A nanobody against an EthD domain protein, one substitution at a time

Some protein surfaces offer a binder one clear kind of chemistry. This one offers several at once. The target is an EthD domain-containing protein from Actinomycetes, and the site studied here is built from helix surface and loops. Nonpolar side chains (methionine, leucine, alanine, proline) lie close to acidic ones (aspartate, glutamate), and stretches of loop backbone have polar groups of their own. A binder has to cover the greasy parts with side chains of the right size while giving the charged and polar parts suitable partners.

The binder is a nanobody, a single antibody domain that usually makes most of its contacts through three loops, CDR1, CDR2 and CDR3. Structures and binding effects alike are computed here, not measured, and whether any of these designs really binds is unknown. Residues are numbered sequentially along each chain, not by an antibody scheme.

Target sequence: MARAQLIAYVSPSSPQQEEAFNQWYDEVHIPQVVERIPGVVGGNRFRLATAQLVSAAELPARRYLAVYELDTDDLQSLANRLAEALGDGTLDITDAIDMTDQAPVLHFYEPV
Starting nanobody: QVQLVESGGGSVQAGGSLRLSCAASGSILGILTAGWFRQAPGKEREGVAALLLGYKIIYYANSVKGRFTVSLDNAKNTVYLQMNSLKPEDTALYYCAAVVIIRDEDGAKRYYRYWGQGTQVTVSA

Folding the sequences together gives this model.
Amino acid sequence: MARAQLIAYVSPSSPQQEEAFNQWYDEVHIPQVVERIPGVVGGNRFRLATAQLVSAAELPARRYLAVYELDTDDLQSLANRLAEALGDGTLDITDAIDMTDQAPVLHFYEPV
Amino acid sequence: QVQLVESGGGSVQAGGSLRLSCAASGSILGILTAGWFRQAPGKEREGVAALLLGYKIIYYANSVKGRFTVSLDNAKNTVYLQMNSLKPEDTALYYCAAVVIIRDEDGAKRYYRYWGQGTQVTVSA
Repeated sequence: MARAQLIAYVSPSSPQQEEAFNQWYDEVHIPQVVERIPGVVGGNRFRLATAQLVSAAELPARRYLAVYELDTDDLQSLANRLAEALGDGTLDITDAIDMTDQAPVLHFYEPV
Repeated sequence: QVQLVESGGGSVQAGGSLRLSCAASGSILGILTAGWFRQAPGKEREGVAALLLGYKIIYYANSVKGRFTVSLDNAKNTVYLQMNSLKPEDTALYYCAAVVIIRDEDGAKRYYRYWGQGTQVTVSA
């Protein structure tokens, strides 16, 4: 069964926070999302590569990508639970993620 | 120190309306999330509606969609919940919650979550 995906584009708060951002994301955030959001079965992280086909002006401003694999019969219900968890303390917060200038962008994709 | 102060609760007959307010007091740089939760006696606390401003998401519980509207007045640092077509099942203690940006003693921006004390909403048949 092909899985849906949640794509998150994110940035660290600053260059000084980047190490803390990566550590927190790997050690806290991915595990919490996988454990606490029903239907999230895994997550992997990526950084914008230096290898590209286009100029810097055409690249995303947010340099980090998280890809979550989703196994659910009701994608909107999963999305609603994620929104609640982001606001109610189910998921920890960190100052190391930029939540203003380059705030996270979250998109859901489903198999074709 | 930041405090969230709810107001606007009370008693109303089914089909009526109430507007809850939640004012953030203290010195803050901004609001990242703000929303409303409720807890009826003997039940678990549930999320009702929230603005997740960093994410640009507006959340509503299925039970309140089309009846409740959450909004923010940035100038007053106040979050509202407009509750229309109220039902007895909406009877609960309603809590405001927010994550705010504060500049701490060393000049760094920090994100802190605060909860209000709650305001009672009672809807009679």

In the starting model, the nanobody's Leu32 in CDR1 rests against target Met99. In CDR2, Leu52 covers Ala83 and Leu86, Tyr55 reaches Leu86, Met99, Pro104 and Leu106, and Tyr59 lies along Asn80, Ala83 and Glu84. In CDR3, Arg110 forms a salt bridge with Asp95, Tyr111 combines ring contacts with hydrogen bonds, and Arg113 sits against Gly89. Two framework residues help: Phe37 beside Asp88, and Gly47, whose backbone hydrogen-bonds to Glu84. Each variant below changes the running best, which at first is this starting design.

1. What happens at the center of CDR2 with leucine 52 to glycine? Prediction: binding is much weaker, and the running best stays as it was. Leu52 covers target Ala83 and Leu86, whereas the model finds no reliable placement for the glycine variant. A likely reason is that glycine has no side chain to cover this nonpolar patch.

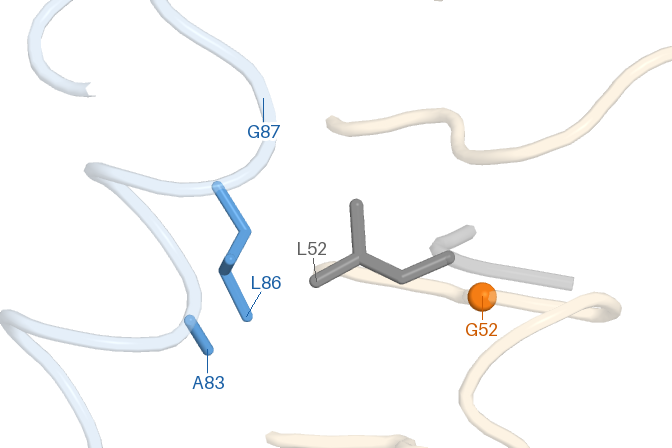
Leucine 52 to glycine, with the old side chain in gray, the new residue in orange and target residues Ala83, Leu86 and Gly87 in blue. The close-ups each come from a single predicted structure, whose polar contacts are dashed; some don't hold up in repeat predictions, and the text doesn't count them.

2. Can CDR1 use an aromatic ring in place of a leucine, with leucine 32 to tyrosine? Prediction: this is expected to be a far weaker binder, so Leu32 is kept. The leucine sits against target Met99, and with tyrosine the modelled complex is too uncertain to say what replaces that contact. The larger, partly polar ring may simply fit less well here.

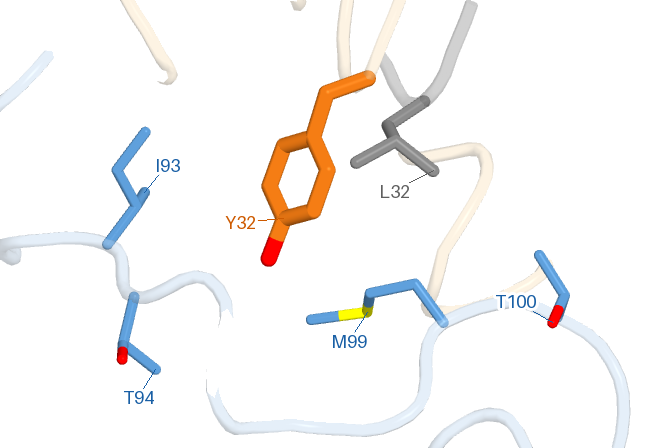
Leucine 32 to tyrosine, shown with target residues Ile93, Thr94, Met99 and Thr100.

3. How does the site respond to a small polar side chain in CDR2, with tyrosine 55 to threonine? Prediction: the effect is strongly negative, and the substitution is not carried forward. Tyr55 spans a nonpolar group of target residues, Leu86, Met99, Pro104 and Leu106. Threonine is probably too small to cover them all, though the variant has no dependable pose in which to check.

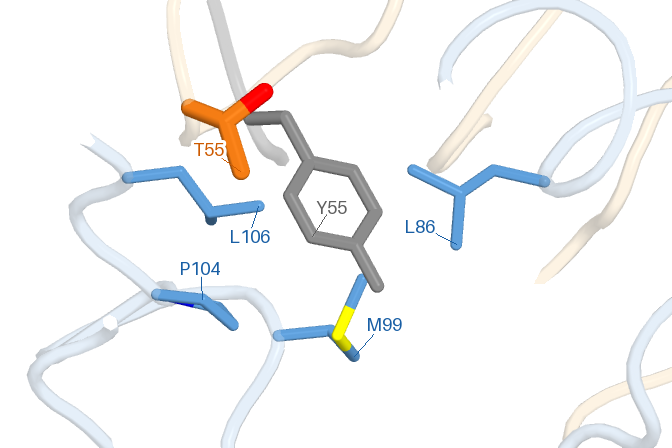
Tyrosine 55 to threonine, shown with target residues Leu86, Met99, Pro104 and Leu106.

4. What does a negative charge do in CDR1, with glycine 30 to glutamate? Prediction: binding is stronger, and the variant becomes the running best. Gly30 has no steady contact with the target, and Glu30 only grazes Thr100. Glutamate does bring a longer, charged side chain to the edge of the site, but so light a touch does not fully explain the gain.

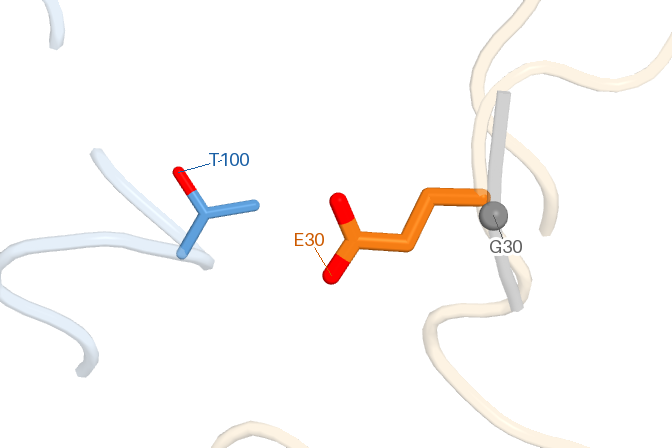
Glycine 30 to glutamate, shown with target residue Thr100.

5. With Glu30 in place, what does a long positive side chain do nearby, in threonine 33 to arginine? Prediction: the variant is expected to bind far more weakly, and the running best keeps Thr33. This CDR1 threonine makes no steady contact of its own, so no lost contact accounts for the drop. Arginine's bulk and charge may be hard to accommodate, but the model settles on no clear arrangement that would show it.

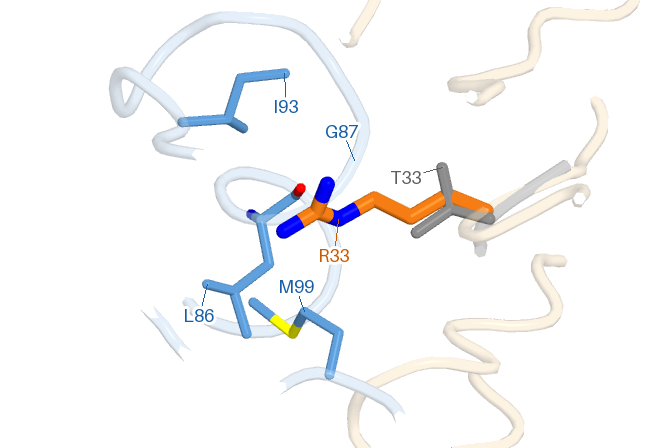
Threonine 33 to arginine, shown with target residues Leu86, Gly87, Ile93 and Met99.

6. What does a charge do in CDR3 at a position that does not touch the target, with alanine 108 to glutamate? Prediction: the effect is positive, and Glu108 joins Glu30 in the running best. Neither alanine nor glutamate makes a steady target contact here, and elsewhere the binder's Trp115 loses its contact with target Asp88. The listed contacts therefore do not explain the improvement.

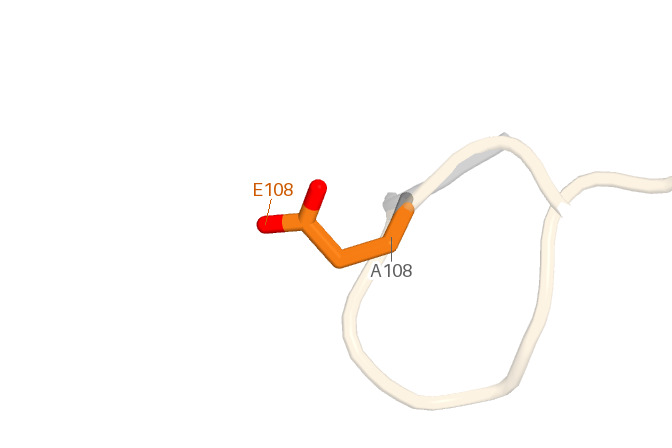
Alanine 108 to glutamate in CDR3, where no target residue is close enough to be drawn.

7. What does threonine 33 to arginine do now that the running best also carries Glu108? Prediction: binding is again much weaker, and Thr33 stays. As before, the threonine has no steady contact to lose and the arginine variant has no trustworthy pose. The result is the same in both backgrounds, which fits the idea that a large, charged side chain is poorly tolerated at this position.

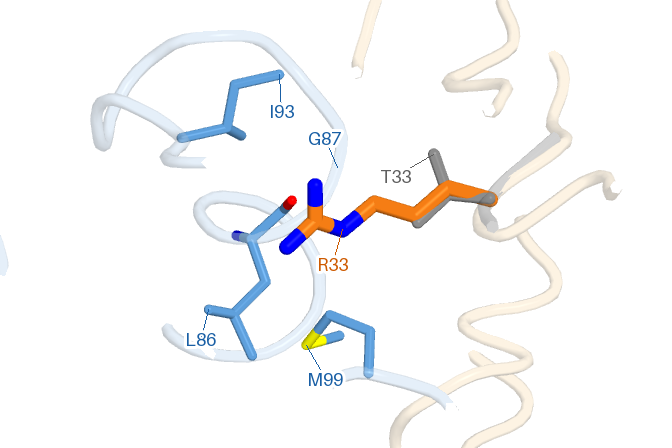
Threonine 33 to arginine in the background with Glu108, shown with target residues Leu86, Gly87, Ile93 and Met99.

8. What does a flexible nonpolar side chain do beside Tyr55, with glycine 54 to methionine? Prediction: this variant is expected to be a far weaker binder, and Gly54 remains. The glycine lies lightly against target Met99, Ala103 and Pro104. Methionine makes a fuller contact with Met99, but the neighboring Tyr55 loses its own contact with that residue. The added bulk may be displacing a contact that was already useful.

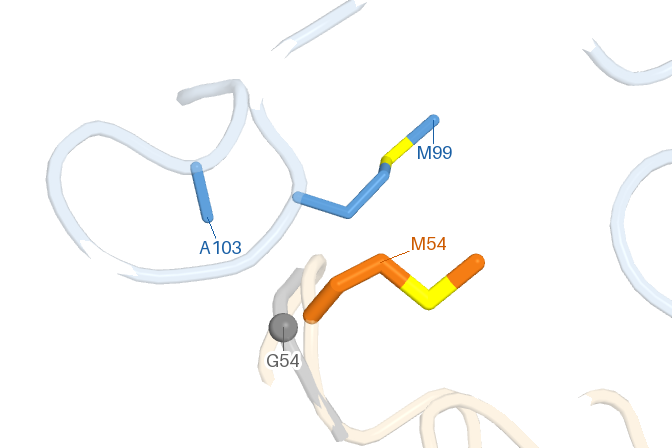
Glycine 54 to methionine, shown with target residues Met99 and Ala103.

9. Does a CDR3 residue away from the target matter, as tested by isoleucine 102 to threonine? Prediction: binding is weaker, though the drop is not among the large ones, and Ile102 is retained. Neither side chain has a steady target contact, so the interface offers no explanation. Threonine is smaller and more polar than isoleucine, which could matter within the nanobody itself, but the contacts cannot confirm that.

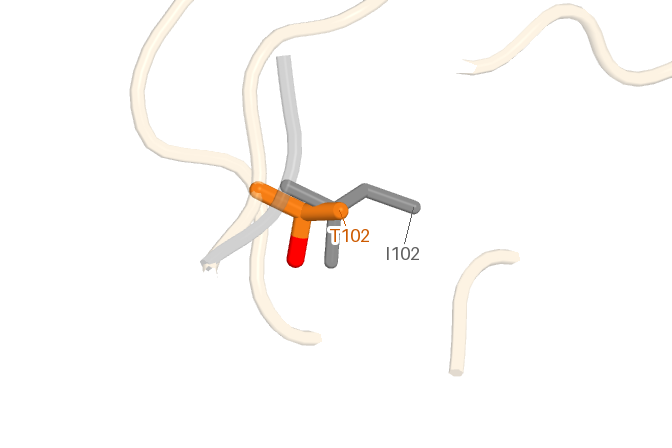
Isoleucine 102 to threonine in CDR3, where no target residue is close enough to be drawn.

10. Is it the charge at position 108 that counts, or just a polar side chain, as in glutamate 108 to asparagine? Prediction: the asparagine variant is expected to be a weaker binder, so Glu108 stays. Asparagine is polar but uncharged, and like glutamate it makes no steady contact with the target. Alanine, also neutral, was predicted to be weaker than glutamate here too. Both comparisons are consistent with a benefit from negative charge, though its origin remains unclear.

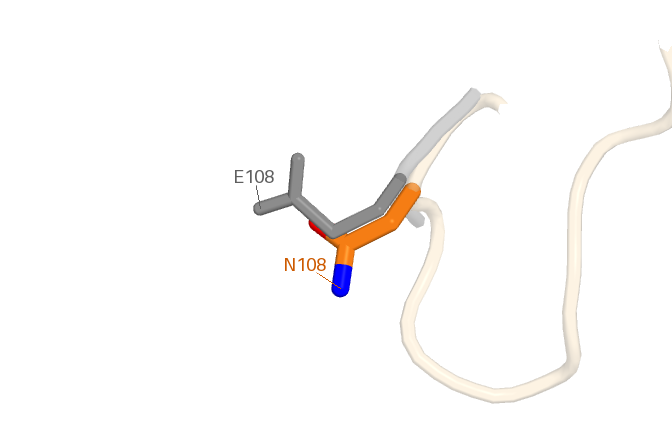
Glutamate 108 to asparagine in CDR3, where no target residue is close enough to be drawn.

11. What does a polar ring do at the start of CDR3, with valine 99 to histidine? Prediction: the effect is strongly negative, and Val99 is kept. Both side chains rest against target Ile93, but the surroundings change. The binder's Tyr111 gains contact with Ile93 yet loses Met99 and its hydrogen bonds to the backbone of Ile97 and Met99. New hydrogen bonds from Asn62 to Asn80 and from Arg113 to the backbone of Asp88 do not make up for this in the prediction. The larger, more polar histidine seems a poorer neighbor for Ile93 than compact valine.

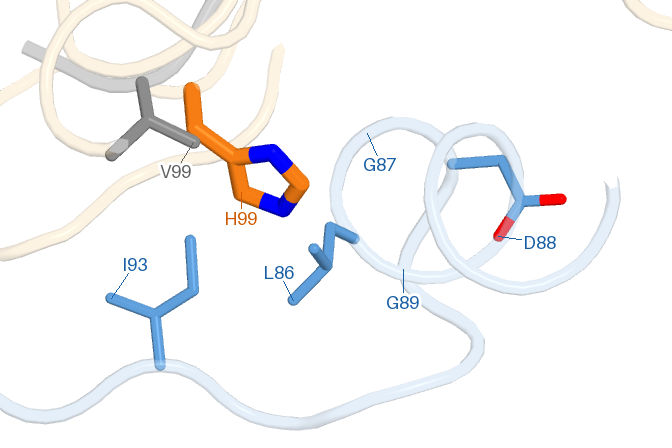
Valine 99 to histidine, shown with target residues Leu86, Gly87, Asp88, Gly89 and Ile93.

12. Can a long nonpolar side chain stand in for a charged one, with arginine 110 to methionine? Prediction: binding is much weaker, and the running best keeps Arg110. The arginine forms a salt bridge with target Asp95, while methionine makes no steady contact. The likely reason is direct: an uncharged side chain cannot pair with the aspartate.

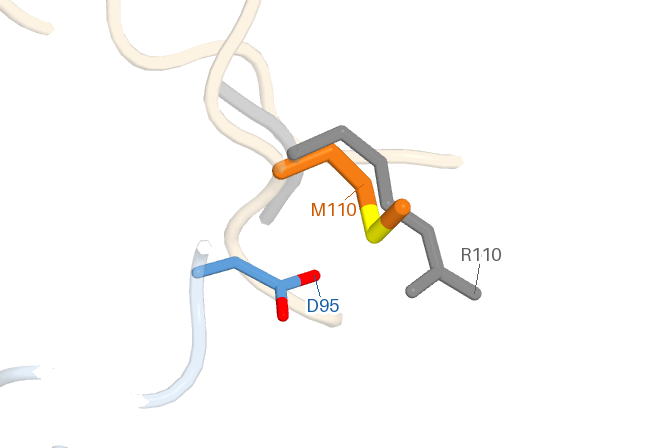
Arginine 110 to methionine, shown with target residue Asp95.

13. Would a shorter, ringed side chain serve toward the end of CDR3, with arginine 113 to histidine? Prediction: the variant is expected to be a far weaker binder, and it is set aside. In the running best, Arg113 hydrogen-bonds to the backbone of target Gly87 and lies against Gly89. Histidine touches Asp88 instead, and Trp115 comes into contact with Asp88 as well. Those new contacts do not offset the loss in the prediction, perhaps because histidine lacks arginine's length.

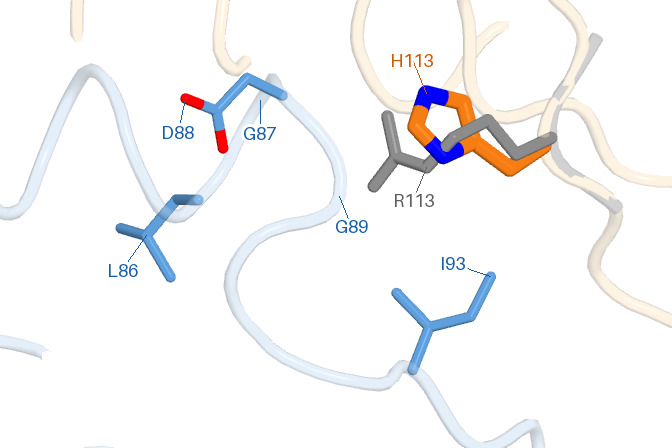
Arginine 113 to histidine, shown with target residues Leu86, Gly87, Asp88, Gly89 and Ile93.

14. How does CDR1 handle a positive charge beside Met99, with leucine 32 to lysine? Prediction: the effect is strongly negative, and Leu32 remains. Leucine offers target Met99 a nonpolar surface, and the lysine variant has no pose firm enough to interpret. A charged side chain is probably a poor replacement next to a nonpolar methionine.

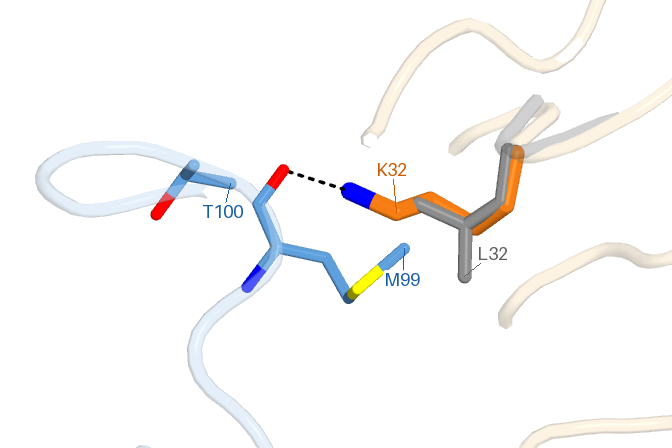
Leucine 32 to lysine, shown with target residues Met99 and Thr100.

15. How much of CDR3's grip depends on an aromatic ring, as tested by tyrosine 111 to asparagine? Prediction: binding is weaker, by less than in the most damaging variants, and Tyr111 stays. The tyrosine touches target Thr94, Asp95 and Met99, and its side chain hydrogen-bonds to the backbone of Ile97 and Met99. Asparagine instead hydrogen-bonds to the backbone of Thr94. The link from the binder's own backbone to Asp95 survives the change. The smaller side chain, with no ring, likely covers too little of the surface.

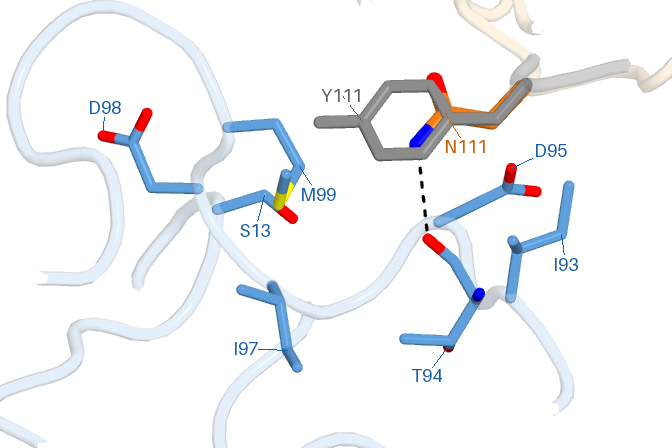
Tyrosine 111 to asparagine, shown with target residues Ser13, Ile93, Thr94, Asp95, Ile97, Asp98 and Met99.

16. What if the charge in CDR1 is reversed, with glutamate 30 to lysine? Prediction: this is expected to be a far weaker binder, so Glu30 is retained. Lysine actually rests more firmly against target Thr100 than glutamate, which only brushes it. More contact therefore does not mean stronger predicted binding here. The sign of the charge appears to matter, although the contacts do not show why.

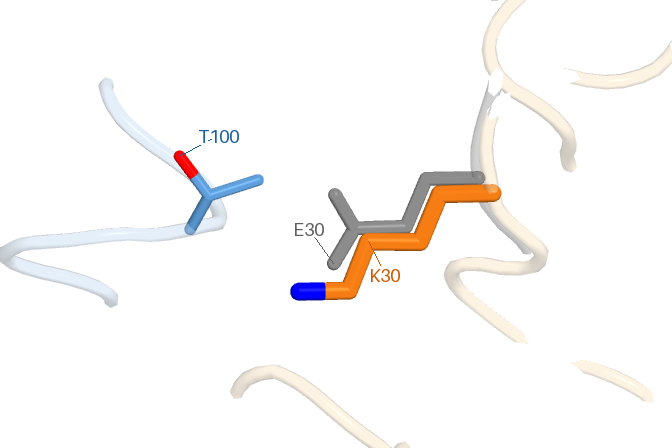
Glutamate 30 to lysine, shown with target residue Thr100.

17. What does CDR2 lose or gain without a side chain at its far end, with tyrosine 59 to glycine? Prediction: binding is much weaker, and Tyr59 is kept. The tyrosine lies along target Asn80, Ala83 and Glu84 on the helix. Glycine has nothing to cover that surface, which probably accounts for the loss, though the variant's own pose is too uncertain to examine.

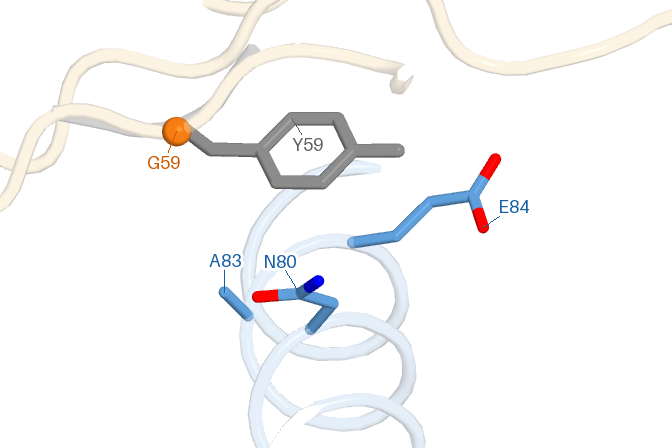
Tyrosine 59 to glycine, laid onto the earlier design's pose, with target residues Asn80, Ala83 and Glu84.

18. Does a larger aromatic ring suit the middle of CDR3, with tyrosine 111 to tryptophan? Prediction: the effect is strongly negative, and Tyr111 stays once more. The tyrosine combines ring contacts with side-chain hydrogen bonds to the backbone of target Ile97 and Met99. Tryptophan is aromatic too, but it is bulkier and has no hydroxyl group, so it may not fit the same space or replace those bonds. No dependable pose is available to settle the point.

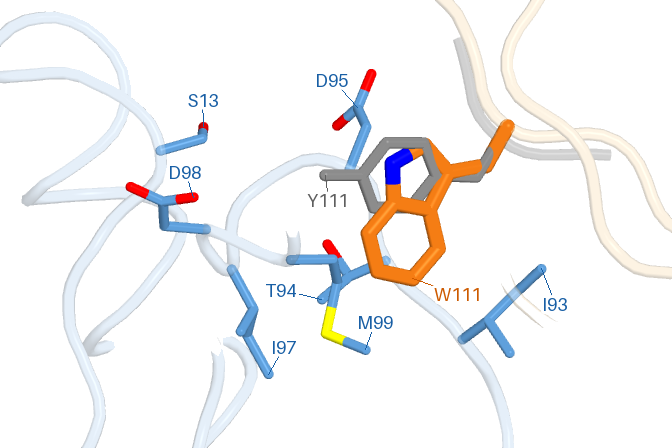
Tyrosine 111 to tryptophan, shown with target residues Ser13, Ile93, Thr94, Asp95, Ile97, Asp98 and Met99.

19. Can a hydrogen bond replace a nonpolar contact in CDR1, with leucine 32 to asparagine? Prediction: the variant is expected to bind far more weakly, and the running best is unchanged. Asparagine hydrogen-bonds to the backbone of target Met99, where leucine had rested against that residue, and Lys109 gains a hydrogen bond to Thr100. Meanwhile Tyr111 loses its contact with Thr94 and its bond to the Ile97 backbone, and Arg113 loses Gly89. Small, polar asparagine seems unable to do the nonpolar work of leucine.

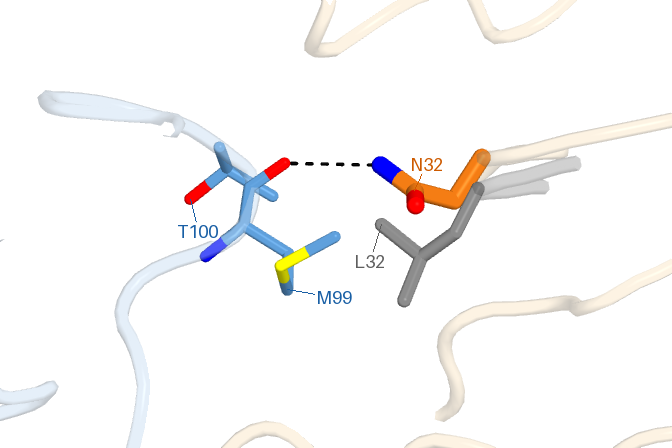
Leucine 32 to asparagine, shown with target residues Met99 and Thr100.

The overall best design is therefore the start with two substitutions, glycine 30 to glutamate and alanine 108 to glutamate.

Final nanobody: QVQLVESGGGSVQAGGSLRLSCAASGSILEILTAGWFRQAPGKEREGVAALLLGYKIIYYANSVKGRFTVSLDNAKNTVYLQMNSLKPEDTALYYCAAVVIIRDEDGEKRYYRYWGQGTQVTVSA

Its predicted binding is far stronger than that of the starting design, and the model is moderately confident in its interface. The main contacts of the start remain, and Arg113 now also hydrogen-bonds to the backbone of target Gly87.

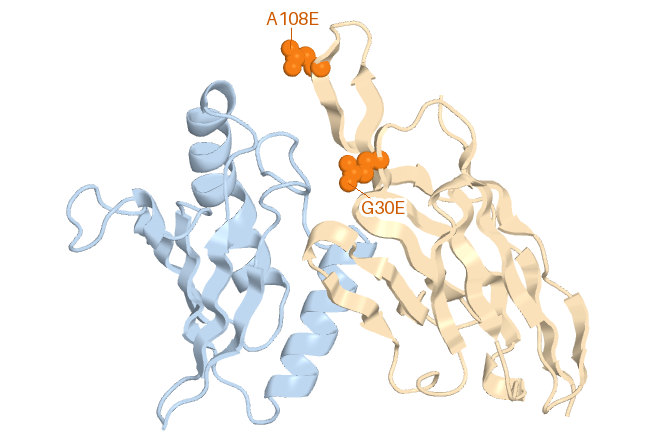
The whole final complex, with the target in pale blue, the nanobody in pale orange and the side chains that differ from the start, Glu30 and Glu108, as orange spheres.

What does this target want from a binder? The predictions favor nonpolar cover over the greasy patch. At position 32 they favor leucine against Met99, since tyrosine, lysine and asparagine all do much worse. At position 52 they favor leucine over glycine against Ala83 and Leu86. Tyrosines at 55 and 59 are favored over threonine and glycine respectively, each spanning several target residues. Valine at 99 is preferred to histidine beside Ile93.

CDR3 supplies the polar matches. The predictions favor arginine at 110, facing Asp95, and arginine at 113, near Gly87 and Gly89. At 111 they favor tyrosine, with asparagine apparently too small and tryptophan perhaps too large.

Glutamate is favored at 30 over glycine and lysine, and at 108 over alanine and asparagine, but the contacts explain neither preference. The predictions advise against arginine at 33, methionine at 54 and, less strongly, threonine at 102. Several of these lessons rest on a single substitution, so they say more about what to keep than about every alternative. The broader caution is that a new contact is no guarantee of a better design: methionine 54, histidine 113, lysine 30 and asparagine 32 all gain one, and all are predicted to bind much more weakly.